A loop lysine on the target, a type II toxin-antitoxin system PemK/MazF family toxin, is met by aspartate, leucine, asparagine and tryptophan side chains of a 77-residue helical minibinder. The site also includes several arginines and a partly hydrophobic strand surface. The variants below form a ranked series, each built on and compared with the best design so far. All structures and outcomes are computed predictions, and none has been tested by experiment.

Target sequence: MKGDIVFVRFPYTDMTNAKPRPALVLHEEKDEVVLAYISSRVPIVPTKTDVLVLRSDSFFEATGLKRDSVIKLSVLATLKKWFIEGLFGEADGTLRHEINTKLALCYRL

Starting binder sequence: QPISDAEFERRARAEFDRFDRESDEMYRADVAELGEETRGAAEAQRLSPEQNEAWMRRNWPTFFRWARRRRAERLAQ

Modelled complex:
């Protein structure tokens, strides 16, 4: 479950309409998961909490994403596992390294 | 109670096919929110029918493995 790219309907944001969206699983408890939002709105200049997942990246295929995407590490949610409606793929070791590097830099107090 | 393995797989495949369609709908909704200049670049990322079929073939085993795990977890509760 941790490191998986899942398909979730987010109930807590205005961006939750009728369509499920992809998300990265950062943490798993018994009944809950902590998710990072994934968007197709790829910024020209990513912030320090943005992780690009581009079709040109060697790790792209494993993610199960169809298109250039950005993982928004600044947009997190804790949801019950039953909100997960499917699984796209996973972050491989290369992508996990970049994610972990940015998590360490961005959330250090 | 429990449906057969074959019926479960058929239902899981139907869900996978639905996610494929919803992925396209989600993409169109995201693109519709972009400015005029960036929308052209986003439209260029549309998958051809051949590319989409390759994606479906590649990702079905991952989705089905997850669906089976979820089924097993529900039965254990």
């Amino acid at each position: 479950m941790k490191g998986d790219i899942v398909f979730v309907r987010f109930p807590y944001t205005d961006m939750t309409n009728a369509k499920p969206r992809p998300a990265l699983v950062l943490h798993e408890e018994k009944d809950e998961v902590v998710l990072a939002y994934i968007s197709s709105r790829v910024p020209i200049v990513p912030t320090k909490t943005d992780v690009l997942v581009l079709r040109s990246d060697s790790f792209f295929e494993a993610t199960g994403l169809k298109r250039d995407s950005v993982i928004k590490l600044s947009v997190l949610a804790t949801l019950k596992k039953w909100f997960i409606e499917g699984l796209f793929g996973e972050a491989d070791g290369t992508l996990r390294h970049e994610i972990n590097t940015k998590l360490a830099l961005c959330y250090r107090l | 109670q429990p449906i057969s393995d074959a019926e479960f797989e058929r239902r899981a495949r139907a869900e996978f096919d639905r996610f494929d369609r919803e992925s396209d709908e989600m993409y169109r909704a995201d693109v519709a929110e972009l400015g005029e200049e960036t929308r052209g670049a986003a439209e260029a990322q549309r998958l051809s029918p051949e590319q989409n079929e390759a994606w479906m073939r590649r990702n079905w085993p991952t989705f089905f493995r997850w669906a089976r795990r979820r089924r097993a977890e529900r039965l254990a509760q």

The first design carries Met26Gln+Glu33Val, and its predicted engagement of the target is about unchanged. In binder helix 1, Met26 rests against target Arg21 and Pro22, whereas glutamine lies against Lys19 and Arg21. Valine gives up the salt bridge from binder Glu33 to target Arg41, but binder Asp30 now pairs with that arginine, which may compensate. The starting design is retained.

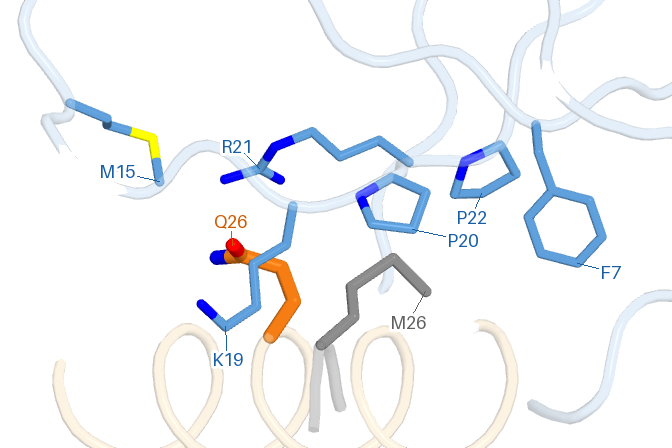
Met26Gln near target Lys19, Arg21 and Pro22, with the old side chain in gray, the new one in orange and target residues in blue. Here and below, any dashes link polar atoms that lie close in one sampled model; the description keeps to bonds found in a majority of the models.

Under Glu33Gln+Arg58Phe, predicted affinity falls sharply. The mutations remove the charges behind two salt bridges, from binder Glu33 to target Arg41 and from binder Arg58, in helix 3, to target Glu61. The variant cannot be placed reliably on the target, so its contacts are unknown, and the cost cannot be divided between the mutations.

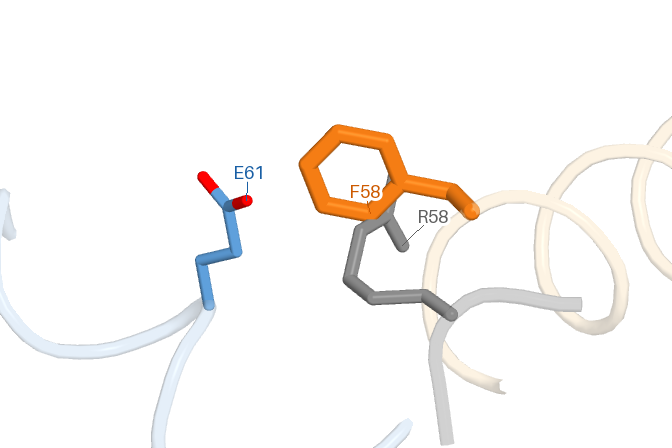
Arg58Phe with target Glu61.

Introducing Asn59Ser+Trp66Met brings a decline in predicted binding. Binder Trp66, in helix 3, spans target Ile84, Glu85, Gly86 and Leu87, while methionine reaches only Leu87. Serine loses the slight contact of binder Asn59 with target Gly64 and Phe88, and the bridge from binder Arg58 to target Glu61 also disappears. A broad ring probably covers this stretch better than a flexible chain, although neither mutation is tested alone.

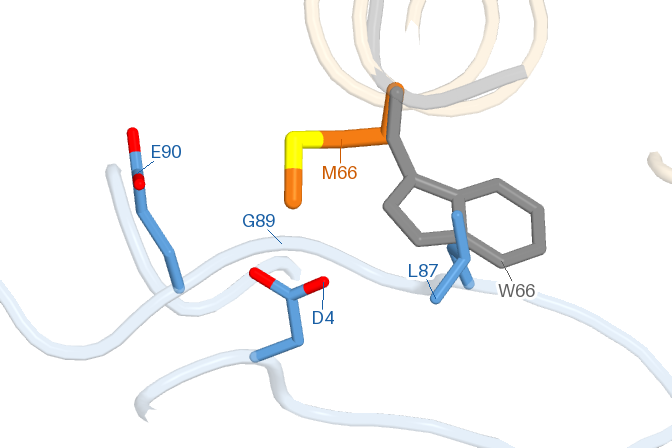
Trp66Met near target Leu87 and Gly89, with the old binder superimposed on the new pose.

Placing Phe19Arg+Gln45Lys in the binder greatly decreases its predicted affinity. Binder Phe19, in helix 1, originally lies against target Glu85, and binder Gln45, in helix 2, hydrogen-bonds to the side chain and backbone of target Asp68. No dependable arrangement emerges for the variant. Both new cations have a possible acidic partner, but they may fit poorly or be repelled by the largely basic site.

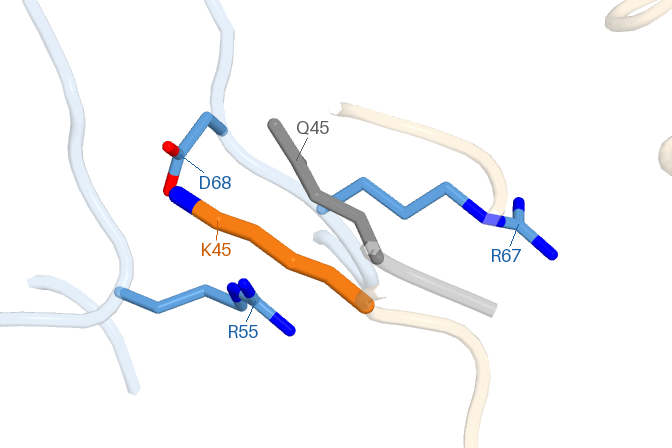
Gln45Lys with target Arg55, Arg67 and Asp68, the variant superimposed on the earlier pose.

Glu15Arg+Thr38Glu yields a binder predicted to grip the target more firmly. Neither original residue makes a steady contact. Arg15, in helix 1, now grazes target Glu85, and Glu38, in helix 2, grazes target Ile44, while binder Arg70 loses its hydrogen bond to the backbone of target Ile84. These marginal contacts explain little, though longer-range charge attraction may contribute. Both mutations are carried forward.

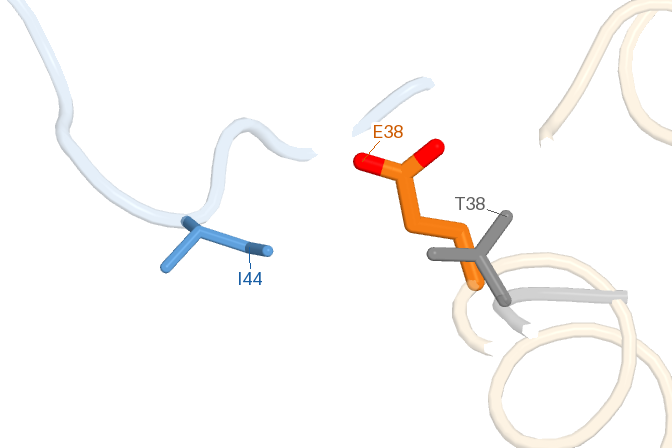
Thr38Glu with target Ile44.

Modelled engagement by the Arg15Gln+Phe16Gln variant wanes severely. In the best design so far, binder Phe16 sits against target Phe88, and binder Arg15 approaches target Glu85. Two glutamines remove both the aromatic surface and the charge, and no reliable complex is obtained. Loss of hydrophobic packing, at the interface or within the binder, is a plausible cause.

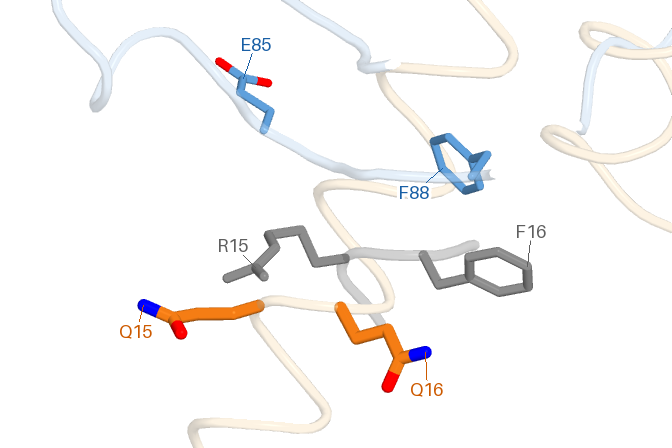
Arg15Gln+Phe16Gln with target Glu85 and Phe88, the variant superimposed on the earlier pose.

With Arg15Glu+Asp30Glu, computed affinity goes down. Binder Glu30, in helix 1, keeps the salt bridge to target Arg21 and exchanges contact with Arg41 for hydrogen bonds to the side chain and backbone of Ser40. Binder position 15 returns to glutamate and loses its light contact with target Glu85. Repulsion between these two acids could account for the decline.

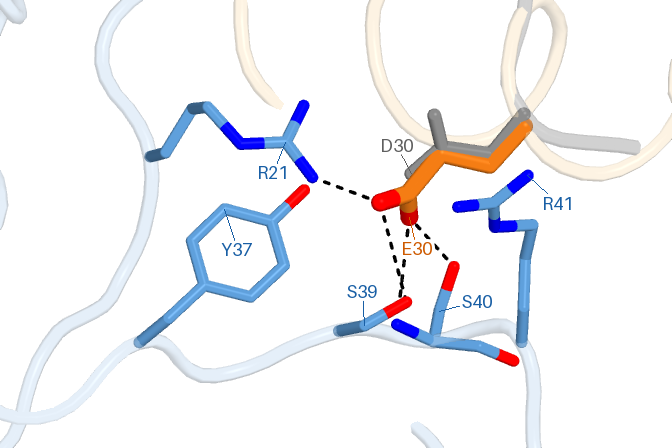
Asp30Glu among target Arg21, Ser40 and Arg41.

Introducing Glu22Leu+Asp30Gln+Arg70Tyr gives a large decline in predicted binding. Leucine in helix 1 stays against target Pro20 but cannot replace the salt bridge from binder Glu22 to target Arg9. Binder Gln30 loses the bridge to target Arg21 and only brushes Ser40, while position 70 has no steady contact before or after. Binder Gln45 also loses a hydrogen bond to target Asp68. Neutralizing two acids that face arginines is a likely contributor.

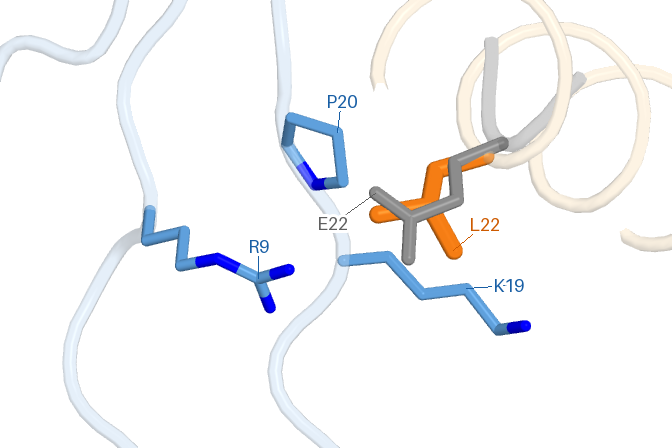
Glu22Leu with target Arg9, Lys19 and Pro20.

Placing Glu25Ala+Phe64Tyr in the binder leaves its predicted affinity about the same. Alanine removes a salt bridge from helix 1 to target Lys19, and neither ring at position 64, in helix 3, makes lasting contact with the target. The bridge appears dispensable, perhaps because water competes well for both charges. Neither mutation is kept.

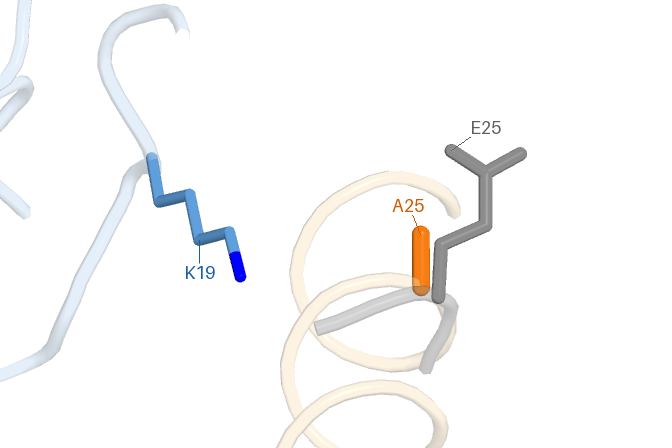
Glu25Ala with target Lys19.

Asp30Glu+Ser48Asn yields a binder expected to hold the target about as firmly as the best design so far. Binder Glu30 retains the contacts with target Arg21 and Arg41 and adds hydrogen bonds to Tyr37 and Ser40, while binder loop position 48 stays out of contact. The extra bonds bring no evident gain, and the design is set aside. The result does suggest that Arg15Glu caused the earlier decline of Arg15Glu+Asp30Glu.

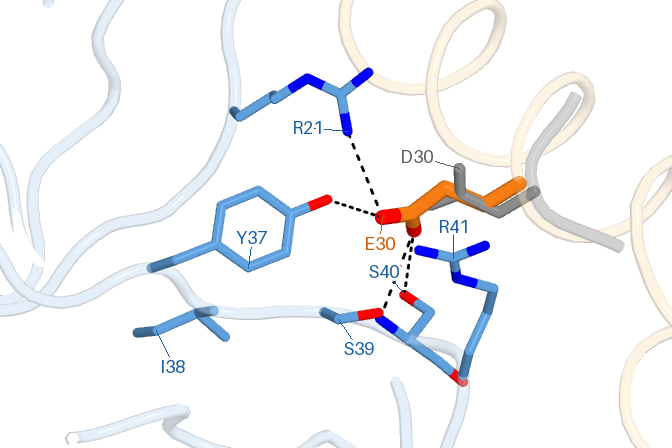
Asp30Glu among target Arg21, Tyr37, Ser40 and Arg41.

Predicted engagement by the Glu25Trp+Leu34Asn+Leu47Asp variant weakens. Tryptophan trades target Lys19 for Phe7 and Pro20. In the binder loops, Asn34 loses the contact of leucine with target Arg41, and Asp47 leaves target Lys66 to pair with Arg55. The binder shifts, separating its Glu22 from target Arg9 and its Met26 from target Arg21. The new contacts apparently fail to repay those lost.

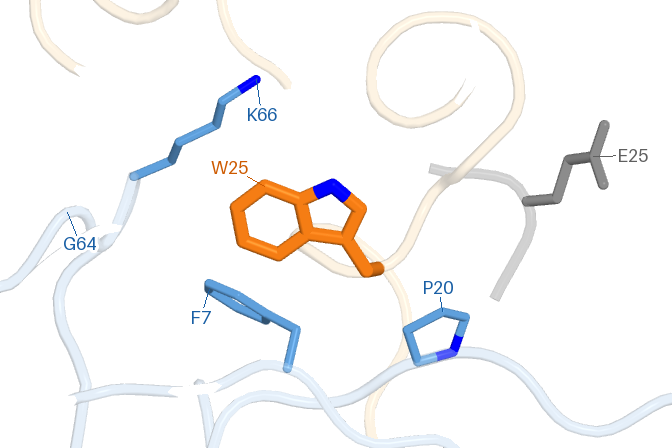
Glu25Trp near target Phe7 and Pro20, with the old binder superimposed on the new pose.

Under Ser23Tyr+Asp24Asn+Asp30Glu, all in helix 1, predicted affinity rises sharply. Binder Ser23 scarcely reaches target Phe7 and Arg67, whereas tyrosine nestles among Phe7, Pro22, Lys66 and Phe88 and hydrogen-bonds to the Lys66 backbone. Binder Asn24 replaces a salt bridge to target Arg67 with hydrogen bonds to Lys66 and Arg67. Binder Glu30 keeps target Arg21 and bonds to Ser39 and Ser40. Since Asp30Glu brought no clear gain before, filling a hydrophobic recess with tyrosine is an attractive explanation, though it is not isolated. All three mutations are carried forward.

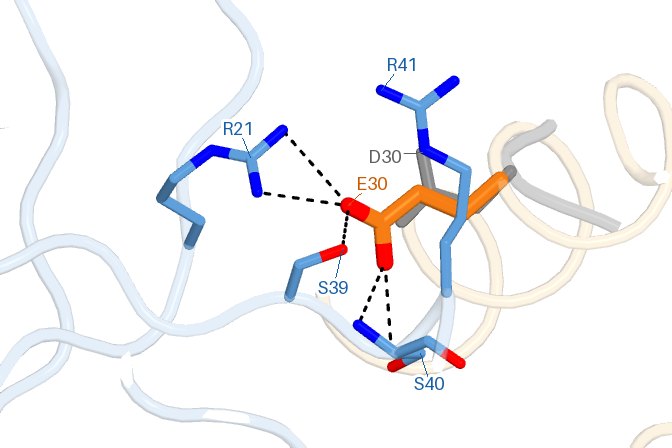
Asp30Glu among target Arg21, Ser39, Ser40 and Arg41.

Introducing Phe19His+Tyr23Ile+Asn59Glu produces a steep decline in modelled binding. In the best design so far, binder Phe19 and Tyr23 both contact target Phe7 and Phe88, and binder Asn59 hydrogen-bonds to the backbones of target Gly64 and Phe88. Histidine is more polar than phenylalanine, isoleucine lacks the reach and hydroxyl of tyrosine, and glutamate lacks the amide donor. Any of these could matter, and the variant's placement is too uncertain to distinguish them.

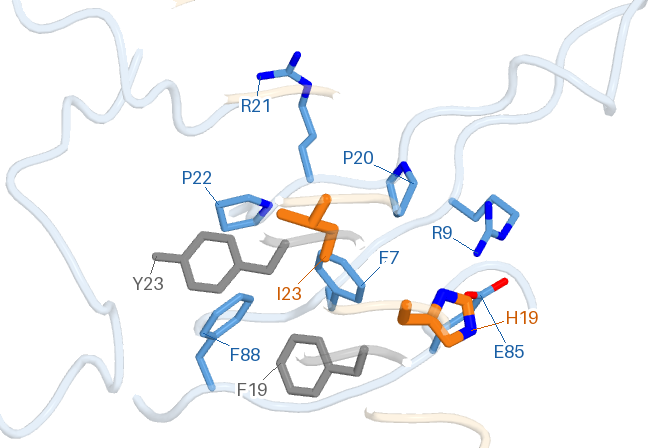
Phe19His+Tyr23Ile near target Phe7, Pro22 and Phe88, the variant superimposed on the earlier pose.

Placing Glu22Lys+Glu30Asp+Leu34Phe in the binder leaves computed affinity roughly unchanged. Binder Lys22 exchanges the bridge to target Arg9 for one to Glu85, so either charge finds a partner here. Binder Asp30 keeps target Arg21 with less hydrogen bonding, and binder Phe34 lies against target Arg41 as leucine does. That arginine now pairs with binder Glu38 in place of Glu33. The exchanges may balance, and none is retained.

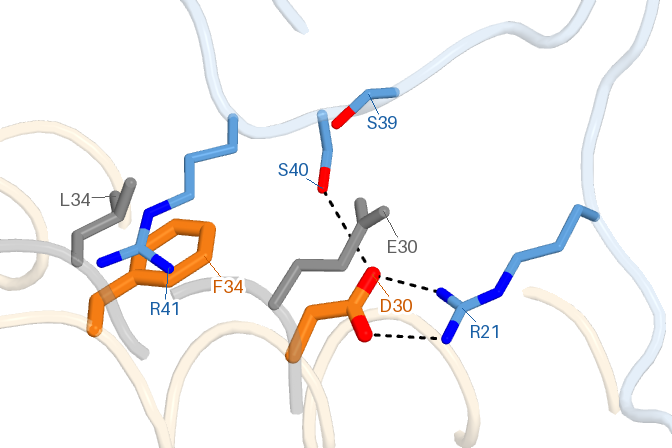
Glu30Asp+Leu34Phe with target Arg21, Ser40 and Arg41.

Phe19Ile+Arg28Glu yields a binder predicted to grip more firmly than the best design so far. Isoleucine preserves the contacts with target Phe7 and Phe88 and adds Glu85. Binder position 28, in helix 1, makes no steady contact in either form, but reversing its charge may suit the basic site. Elsewhere, binder Met26 gains target Lys19 and binder Leu47 gains target Arg67. Either mutation could be responsible, and both are kept.

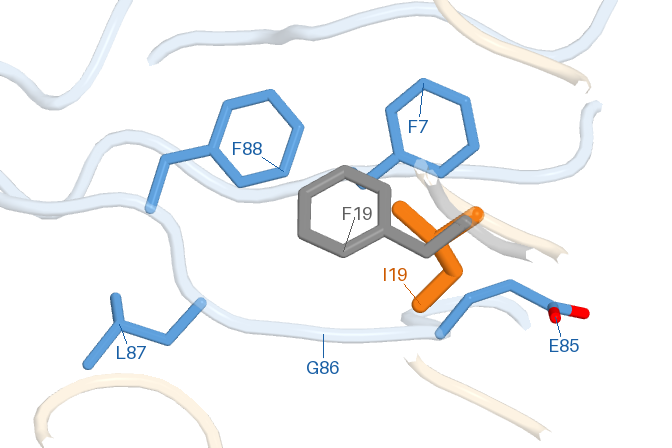
Phe19Ile among target Phe7, Glu85 and Phe88.

Predicted engagement by the Arg18Lys+Glu30Tyr variant drops greatly. Binder position 18, in helix 1, has no steady contact with either side chain. Binder Glu30 bridges target Arg21 and Arg41 and hydrogen-bonds to Ser39 and the Ser40 backbone, and tyrosine keeps none of this. The binder shifts, and its Tyr23 loses target Pro22. A bulky, neutral ring probably cannot substitute for the carboxylate in this polar site.

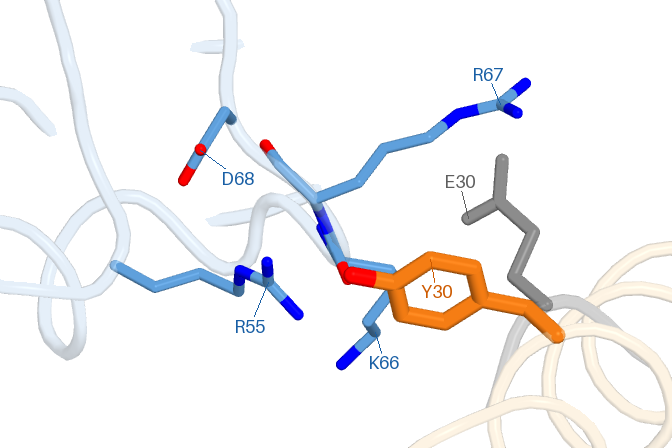
Glu30Tyr with target Arg55, Lys66, Arg67 and Asp68, the old binder superimposed on the new pose.

The best design overall carries Glu15Arg+Phe19Ile+Ser23Tyr+Asp24Asn+Arg28Glu+Asp30Glu+Thr38Glu. It is predicted to bind far better than the starting design, and its interface is modelled with confidence.

Final binder sequence: QPISDAEFERRARARFDRIDREYNEMYEAEVAELGEEERGAAEAQRLSPEQNEAWMRRNWPTFFRWARRRRAERLAQ

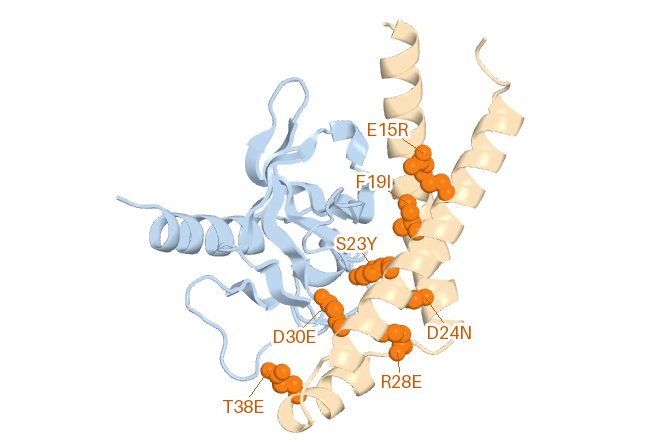
The final complex, with the target in pale blue, the binder in pale orange and side chains that differ from the start as orange spheres.

The predictions favor a binder whose first helix combines a hydrophobic patch with a well-placed acid. Tyrosine at position 23 and a nonpolar residue at 19 cover target Phe7 and Phe88, with the tyrosine also reaching Pro22 and the Lys66 backbone. Glutamate or aspartate at binder position 30 faces target Arg21 and Arg41. Binder Asp20, Asn24, Leu47, Asn52 and Trp55 surround target Lys66, the amide of binder Gln45 bonds to target Asp68, and the broad ring of binder Trp66 covers target Ile84 to Leu87. Arginine appears preferable at binder position 15, whereas positions 22, 25, 26 and 33 accept some substitutions. With the caution that every mutation is assessed in combination, the predictions disfavor neutralizing position 30, placing polar residues at 16, 19, 34 or 47, putting lysine at 45, and replacing the rings at 23 or 66 with smaller side chains.